Engineer: The target is an iron-dependent repressor of the DtxR family, from Eubacteriales: MHSNESAEDYLEAILVLGTKLPVVRSVDVSNELGYKKSSVSIAMKNLREKKYITMTDAGYIYLTEEGKKIAESVYERHQFFTNILQELGVSKEIASKDACRIEHVISQESFEAIKNHFKK

The starting antibody Fv, numbered sequentially along each chain, is: VH: QVQLVQSGAEVKKPGASVKVSCKASGYSFTLYWIGWFRQAPGQGLEWIGDIHLYFDEINYNEIFKGKATMTADTSTNTAYMELSSLRSEDTAVYYCSREGDNGTPEYWGQGTLVTVSS VL: DIQMTQRPDSLSASVGDRVTMSCKSSQSLYSSDYNINFLTWYQQKPGQPPKLLIYWASNRASGVPDRFSGSGSGTDFTFTISSLQPEDIATYYCQNQLNNRFTFGQGTKVEIK

Folding the sequences together gives this model.
């Protein structure tokens, strides 16, 4: 369970960093997530083995098609729950923290049902 | 599919302001930079600035600081660019743009013609 | 500010011809940190927004035909249409985005003879 949440967090970070940086490197991920470089290095190896990312000889990280689909799904869930909680009166800080918790534990079926109910 | 739909053409007098809208669809609105550009008749493109809502970052071309204001409304997935103290040389087509995965402006709105005349 | 100068201002060619144009920047667009030349080529037809063709000097954007290519590094860049088609009539712009600042060349207009 923890390793799946960690994989999704890494993929989301790579996706978001890629919109700001020309290329994404392990140090960029470490800085974004606040994780140790050694932990990030192990995670990148695991994501490569799962075929969610590729890395060049220069250490540049790219999402595969499959990795990007996962990252985009996680990003959408995070933003949706953050926004809904804020609309219900939750502070931005708490809404973002709780959205992060919800996004990893909710099934795709339940997410789609909630999203359709709010029709945002 | 990524789509950016801008507000319609405007005719303004010198000294007025104009606010151009850019409604985004087909992607997570806050995830990518939205940039603003203009193109005067018969001329090339000029960068006004850009905004990234996830990072809460706003950048302006120095020549537009104090003249252009970029905002966004995440509830309607709409970006805005307001240009104040209009002059005749501000007559141009104004474009919004979303960056692609490589950080280069890839998706463009249809453009909004702003004409400033007395 | 990095100034971008395109040559020629306009050109005429026949369908099937190889078309080449240049873009020169006032400063190098090469980043050794990323090993990237931050130079982009756009196509723009009258009444339409720009269309991305080439990013990072030589990479074709998705869906862009193989006849379009870019090359060069540092301050000197070339854009080529290997076999001009009728639908390629447009103005072509180079764009710098080094350090996330955007400047454009004045454009090269391509016409059919």
């Amino acid at each position: 369970m923890h390793s799946n949440e960690s994989a999704e967090d890494y993929l989301e970070a790579i996706l978001v960093l890629g919109t700001k940086l020309p290329v994404v490197r392990s140090v960029d991920v470490s800085n974004e997530l606040g994780y140790k470089k050694s932990s990030v290095s192990i995670a990148m190896k695991n994501l490569r083995e799962k075929k969610y990312i590729t890395m060049t000889d220069a250490g540049y990280i790219y999402l595969t098609e499959e990795g990007k689909k996962i990252a985009e799904s996680v990003y959408e869930r995070h933003q949706f729950f953050t926004n809904i909680l804020q609309e219900l009166g939750v502070s931005k800080e708490i809404a973002s923290k709780d959205a992060c918790r919800i996004e990893h534990v909710i099934s795709q079926e339940s997410f789609e049902a909630i999203k359709n109910h709010f029709k945002k | 599919q990524v789509q950016l739909v801008q507000s319609g053409a405007e005719v303004k007098k010198p000294g007025a302001s104009v606010k151009v809208s850019c409604k985004a669809s087909g992607y997570s609105f806050t995830l990518y930079w939205i940039g603003w550009f203009r193109q005067a008749p018969g001329q090339g493109l000029e960068w006004i600035g850009d905004i990234h809502l996830y990072f809460d970052e706003i950048n302006y071309n120095e020549i537009f600081k104090g003249k252009a204001t970029m905002t966004a409304d995440t509830s309607t997935n709409t970006a805005y660019m307001e240009l104040s103290s209009l002059r005749s040389e501000d007559t141009a087509v104004y474009y919004c743009s979303r960056e692609g995965d490589n950080g280069t402006p890839e998706y463009w709105g249809q453009g909004t013609l702003v004409t400033v005349s007395s | 500010d990095i100034q971008m100068t395109q040559r020629p201002d306009s050109l005429s060619a026949s369908v099937g011809d190889r078309v080449t144009m240049s873009c020169k920047s006032s400063q190098s667009l090469y980043s050794s940190d990323y090993n990237i030349n931050f130079l982009t080529w756009y196509q723009q037809k009258p009444g339409q927004p720009p269309k991305l063709l080439i990013y990072w000097a030589s990479n074709r954007a998705s869906g862009v035909p193989d006849r379009f290519s870019g090359s060069g590094s540092g301050t000197d860049f070339t854009f080529t249409i290997s076999s001009l088609q009728p639908e390629d009539i447009a103005t072509y712009y180079c764009q710098n985005q080094l350090n996330n600042r955007f400047t454009f060349g004045q454009g090269t207009k391509v016409e059919i003879k």

Where does it sit?

Analyst: The heavy-chain loops cover a target helix bearing L15, V16, T19 and K20, and reach K68 and Y75. The light chain meets the adjoining loop at P22 and V23. Every structure and binding effect here is computed, not measured.

Engineer: Take heavy-chain F to R at position 55 and D to N at position 101. F55 rests on target V16 and K20; D101 forms a salt bridge with K68. Is this variant predicted to strengthen or weaken binding?

Analyst: To weaken it, and no reliable pose emerges. Arginine may suit V16 and positive K20 poorly, but the mutations can't be separated.

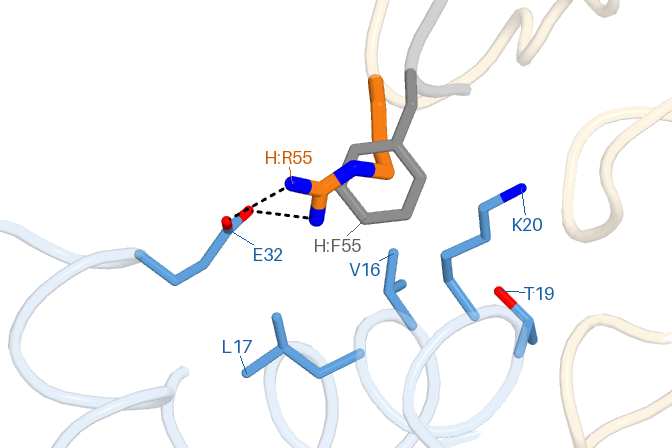
Heavy-chain F to R at position 55 near V16 and K20, with the old side chain gray, the new orange and target residues blue. The close-ups each come from a single predicted structure, whose polar contacts are dashed; the text goes by what most predictions agree on, which may be fewer bonds.

Engineer: Now heavy-chain Y to R at position 32 and light-chain Y to T at position 34. Y32 touches target T19; Y34 covers P22 and V23, its backbone hydrogen-bonding to Y60. Will the target be bound less tightly?

Analyst: Yes, far less tightly in the prediction, with placement uncertain. Losing either ring could cost packing.

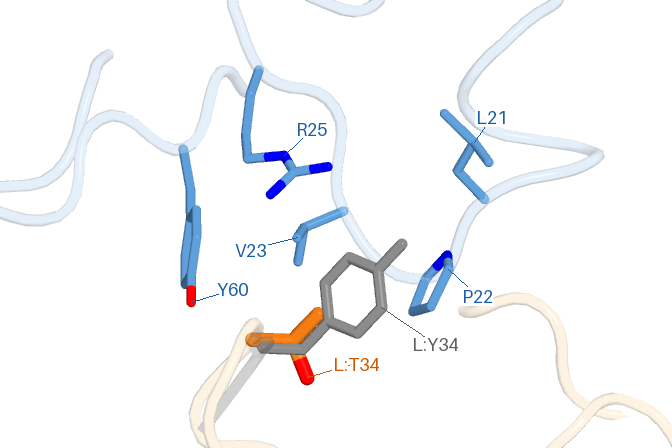
Light-chain Y to T at position 34, overlaid on the reference pose near P22, V23 and Y60.

Engineer: Heavy-chain L31 nestles among target L15, V16, T19 and Y75, with a backbone hydrogen bond to T19. Good or bad for binding: L to G at position 31?

Analyst: Predicted to be very bad, leaving no dependable pose. Glycine probably leaves a largely hydrophobic hollow unfilled.

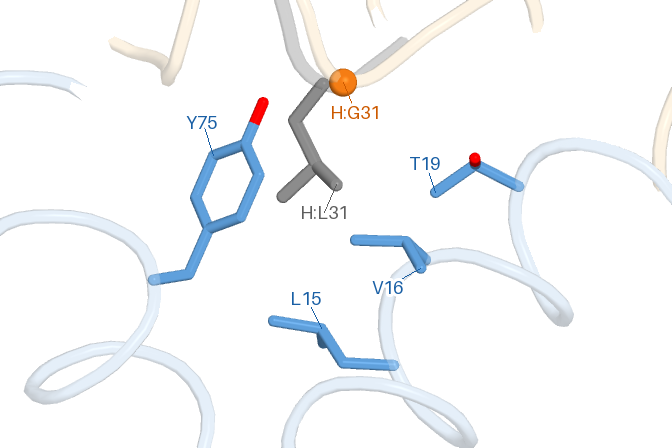
Heavy-chain L to G at position 31, among L15, V16, T19 and Y75.

Engineer: In that same hollow, does heavy-chain L to Y at position 31 strengthen or weaken predicted binding?

Analyst: It weakens it greatly, and the complex is again unsettled. Tyrosine is probably too bulky, so the spot seems sized for leucine.

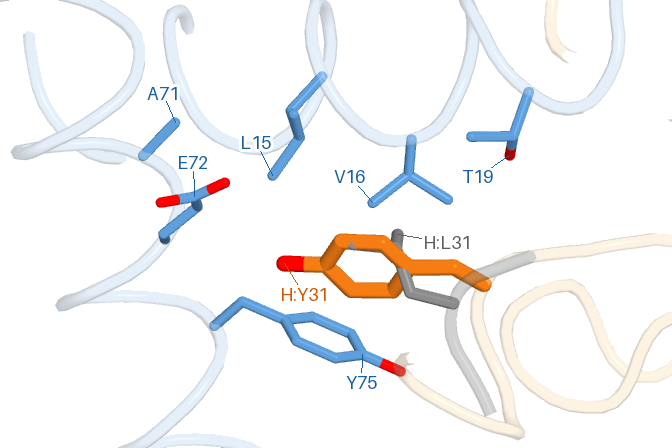
Heavy-chain L to Y at position 31, near L15, V16, T19 and Y75.

Engineer: Consider heavy-chain S to T at position 28 and light-chain N to Q at position 35. S28 lies against target Y75, and N35 grazes Y60. Will binding be looser?

Analyst: Yes, it is predicted to be looser, with no trustworthy pose. The contacts don't explain why such mild mutations hurt.

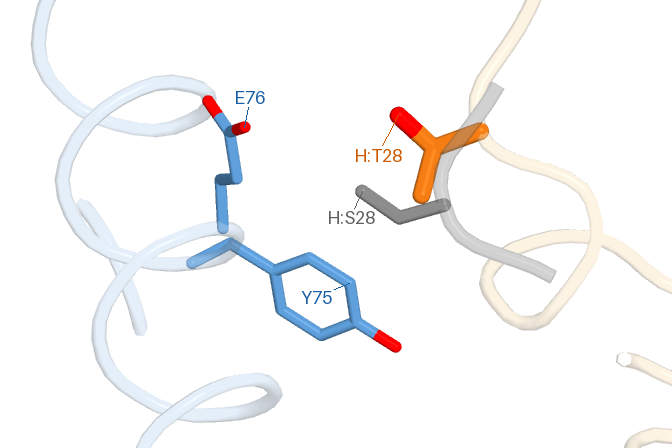
Heavy-chain S to T at position 28, beside Y75 and E76.

Engineer: Heavy-chain W33 hydrogen-bonds to target T19's backbone, and F55 sits on V16 and K20. Good or bad: W to H at position 33 with F to D at position 55?

Analyst: Very bad, by the prediction, and the pose is uncertain. Both large rings go. Aspartate might complement K20's charge but probably covers V16 poorly.

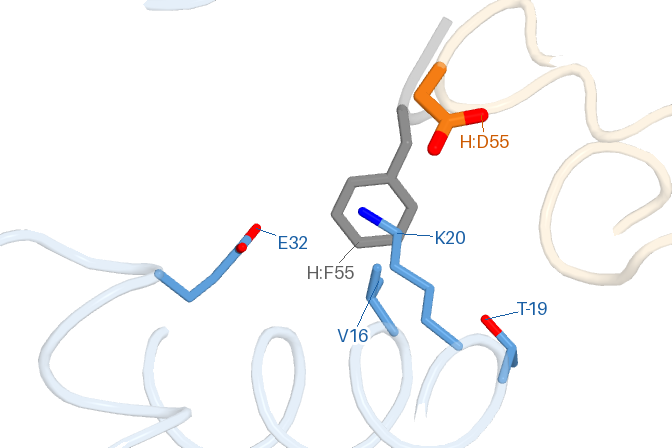
Heavy-chain F to D at position 55, near V16, T19 and K20.

Engineer: Take heavy-chain S to N at position 28 and D to M at position 101, the residues that meet target Y75 and K68 respectively. Is binding predicted to strengthen or weaken?

Analyst: To strengthen, making this the reference. N28 stays on Y75, M101 packs against L15 and G18, and light-chain W56 gains contact with P22. Nonpolar packing may more than repay the lost salt bridge, though neither mutation is isolated.

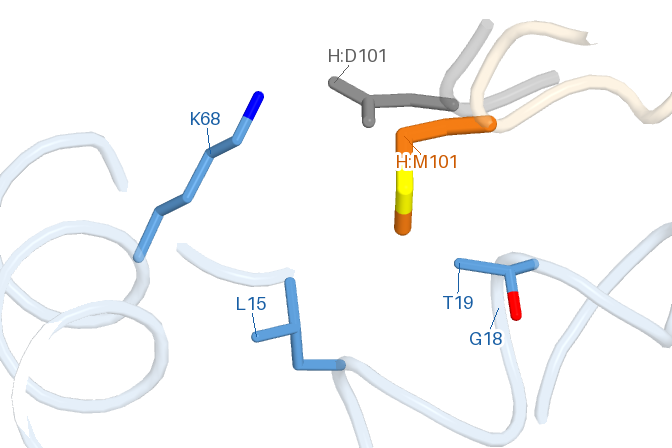
Heavy-chain D to M at position 101, near L15, G18 and K68.

Engineer: With light-chain W56 now on target P22, will the target be held less tightly after W to V at position 56?

Analyst: Yes, the prediction is less tightly. Valine makes no lasting contact, probably being too short to reach the loop.

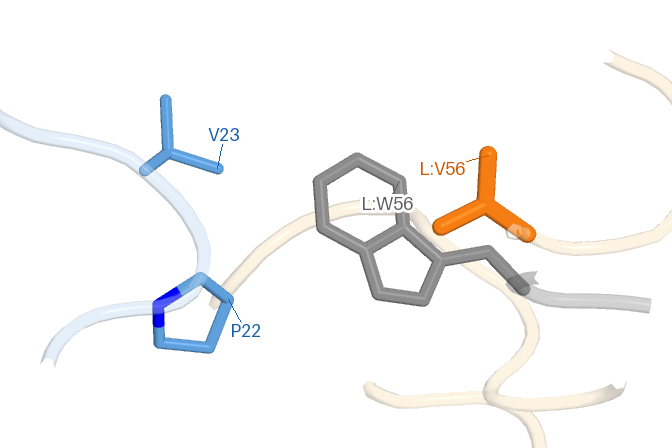
Light-chain W to V at position 56, near P22 and V23.

Engineer: Good or bad: heavy-chain F to Y at position 55, on target V16 and K20, plus light-chain I to V at position 36, which just brushes P22?

Analyst: Predicted to be very bad, without a reliable pose. Both mutations are conservative, and the contacts offer no explanation.

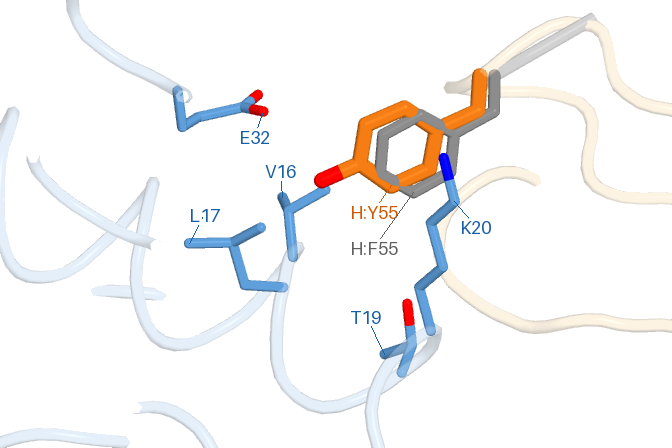
Heavy-chain F to Y at position 55, near V16, T19 and K20.

Engineer: Pair heavy-chain L to Y at position 31, among target L15, V16, T19 and Y75, with light-chain Y to F at position 34, over P22 and V23. Is predicted binding stronger or weaker?

Analyst: Much weaker, with placement unresolved. Tyrosine at 31 already does badly alone, so this says little about the hydroxyl at 34.

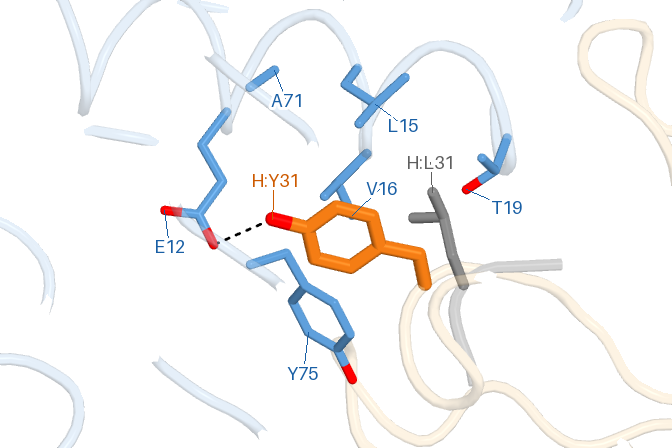
Heavy-chain L to Y at position 31, with L15, V16, T19 and Y75 around it.

Engineer: Heavy-chain N28 touches target Y75, and light-chain F38 touches P22. Will binding be looser after N to Y at position 28 and F to M at position 38?

Analyst: Yes, looser as modelled. Yet Y28 spreads across E72, Y75 and E76, M38 keeps P22, and light-chain I36 joins it there. Broader contact needn't mean better fit, and the cause is unclear.

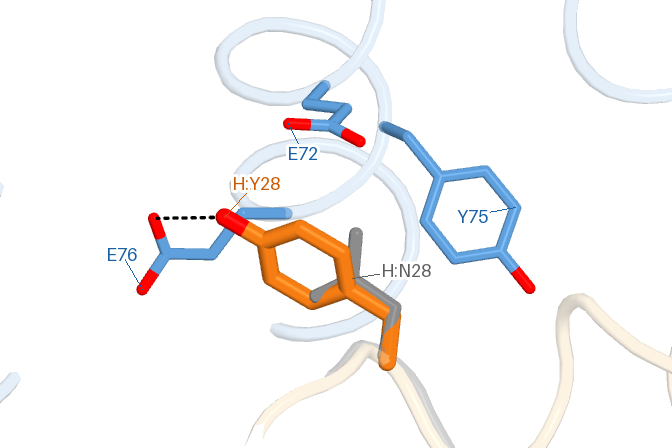
Heavy-chain N to Y at position 28, beside E72, Y75 and E76.

Engineer: Heavy-chain E99 has no persistent target contact. Good or bad: E to K at position 99?

Analyst: Good, the prediction says, and it becomes the reference. K99 makes no steady contact either, but heavy-chain N28 now hydrogen-bonds to target E72's backbone, and Y32 also bonds to E72. The charge reversal may act indirectly, perhaps by repositioning the loops.

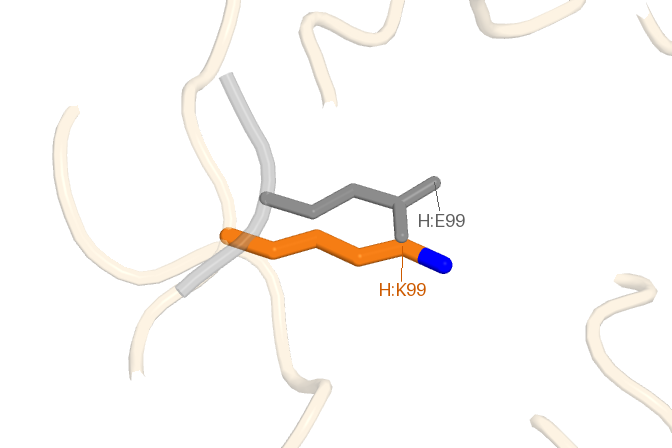
Heavy-chain E to K at position 99, with no target residue close enough to draw.

Engineer: Does heavy-chain F to Y at position 55 alone, on target V16 and K20, strengthen or weaken binding?

Analyst: Neither; predicted binding stays about the same, so F55 remains. Tyrosine keeps the packing and adds a hydrogen bond to V16's backbone, suggesting the ring matters most. The earlier loss may involve the light-chain mutation, though the reference has changed too.

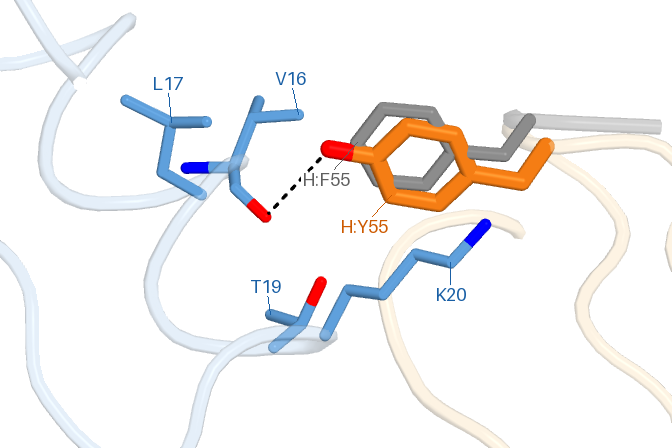
Heavy-chain F to Y at position 55, beside V16 and K20.

Engineer: Heavy-chain W33 has that hydrogen bond to target T19's backbone. Will binding be less tight after W to Y at position 33?

Analyst: No, it is predicted to be tighter, giving a new reference. Y33 packs against K20, and heavy-chain D56 gains a salt bridge with K92. Both recent E72 hydrogen bonds go, as does M101's contact with L15. The smaller ring may let the antibody settle differently.

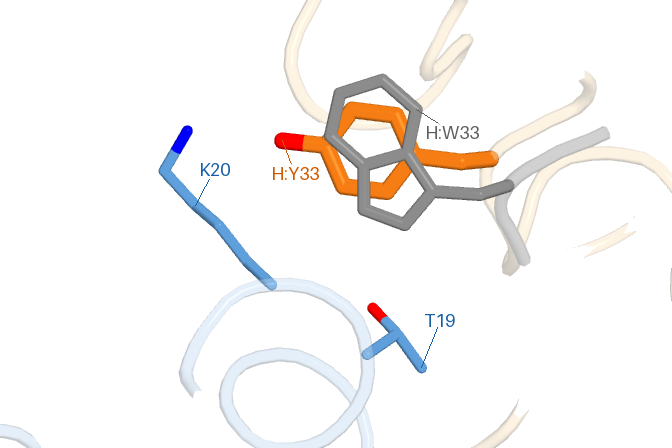
Heavy-chain W to Y at position 33, near T19 and K20.

Engineer: Light-chain Q97 has no regular target contact. Good or bad: Q to N at position 97?

Analyst: Neither, in the prediction, so the reference stands. The shorter amide also stays off the target, which probably explains it.

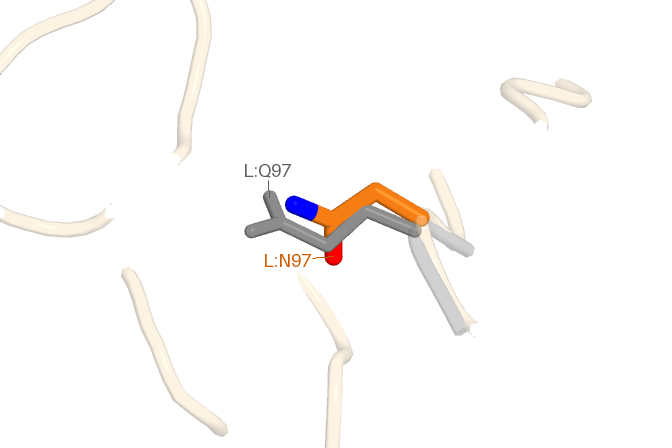
Light-chain Q to N at position 97, with no target residue in drawing range.

Engineer: Heavy-chain Y33 lies on target K20, and M101 on G18 and T19. Do Y to D at position 33 and M to H at position 101 strengthen or weaken predicted binding?

Analyst: They weaken it sharply. D33 loses steady contact, H101 only skims G18, P22 and K68, and heavy-chain D56's bridge to K92 disappears. Lost packing at either position could be responsible.

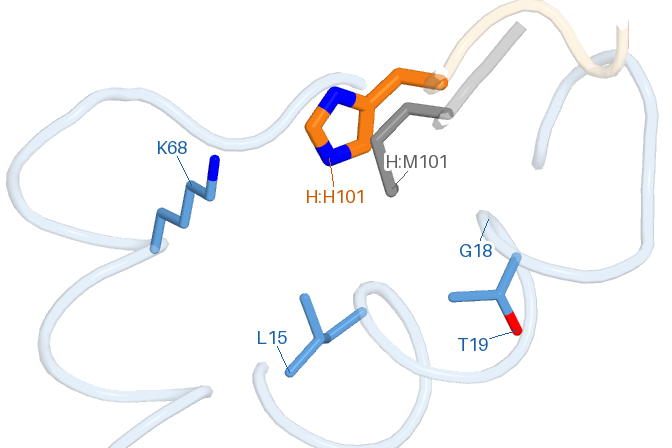
Heavy-chain M to H at position 101, near L15, G18, T19 and K68.

Engineer: Heavy-chain T104 and P105 lack steady target contacts. Will the target be bound less tightly after T to Q at position 104 and P to G at position 105?

Analyst: No, more tightly as computed, and both are kept. Neither holds onto the target, but heavy-chain M101 regains L15, while N102 hydrogen-bonds to P22's backbone and packs on Y62. Light-chain W56 leaves P22. Together the mutations may let CDR-H3 reshape.

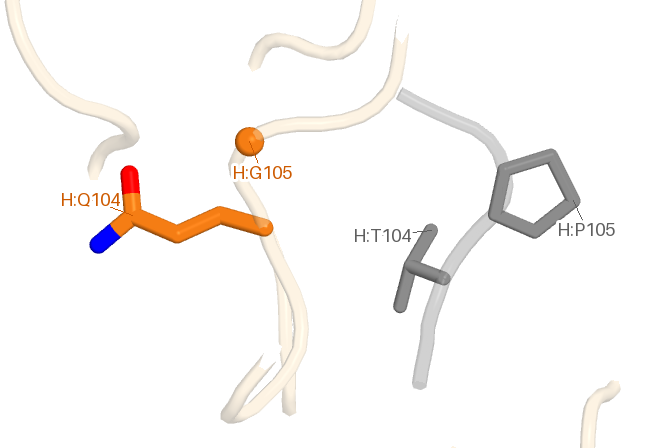
Heavy-chain T to Q at position 104 and P to G at position 105, the old binder overlaid on the new pose, with no target residue near enough to draw.

Engineer: Which design is best overall?

Analyst: That one, carrying heavy-chain N28, Y33, K99, M101, Q104 and G105. It is predicted to bind far better than the start, with a confidently modelled interface: VH: QVQLVQSGAEVKKPGASVKVSCKASGYNFTLYYIGWFRQAPGQGLEWIGDIHLYFDEINYNEIFKGKATMTADTSTNTAYMELSSLRSEDTAVYYCSRKGMNGQGEYWGQGTLVTVSS VL: DIQMTQRPDSLSASVGDRVTMSCKSSQSLYSSDYNINFLTWYQQKPGQPPKLLIYWASNRASGVPDRFSGSGSGTDFTFTISSLQPEDIATYYCQNQLNNRFTFGQGTKVEIK

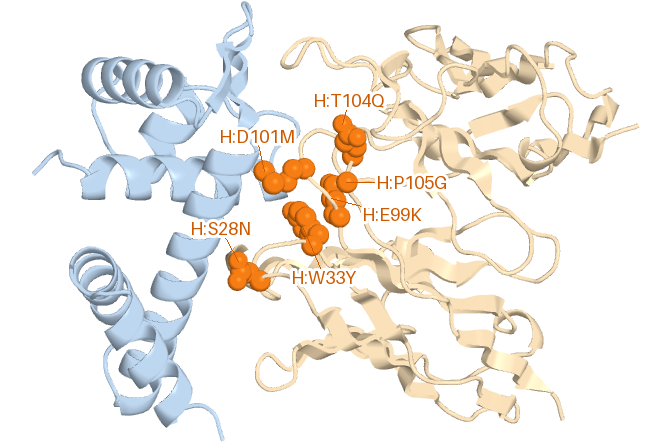
The final complex, target pale blue and binder pale orange, with side chains that differ from the start as orange spheres.

Engineer: What does this target want from a binder?

Analyst: The predictions favor close nonpolar packing on its L15 to K20 helix and Y75. On the heavy chain, that means leucine at 31, aromatic rings at 32, 54 and 55, and methionine at 101, adopted alongside asparagine at 28. Heavy-chain T30 and H52 hydrogen-bond to target Y75 and T19, while D56 and E57 pair with K92 and K20.

The target's loop takes light-chain aromatics: Y34 and F38 on P22, and W56 ending up on V23. Light-chain D33 adds a salt bridge with R25. The predictions also favor heavy-chain Y33, K99 and the Q104 and G105 pair, which lack steady contacts in the final model and may position their neighbors.

They argue against glycine or tyrosine at heavy-chain 31 and valine at light-chain 56. Replacing interface rings with charged residues also looks best avoided, though that evidence comes only from paired mutations.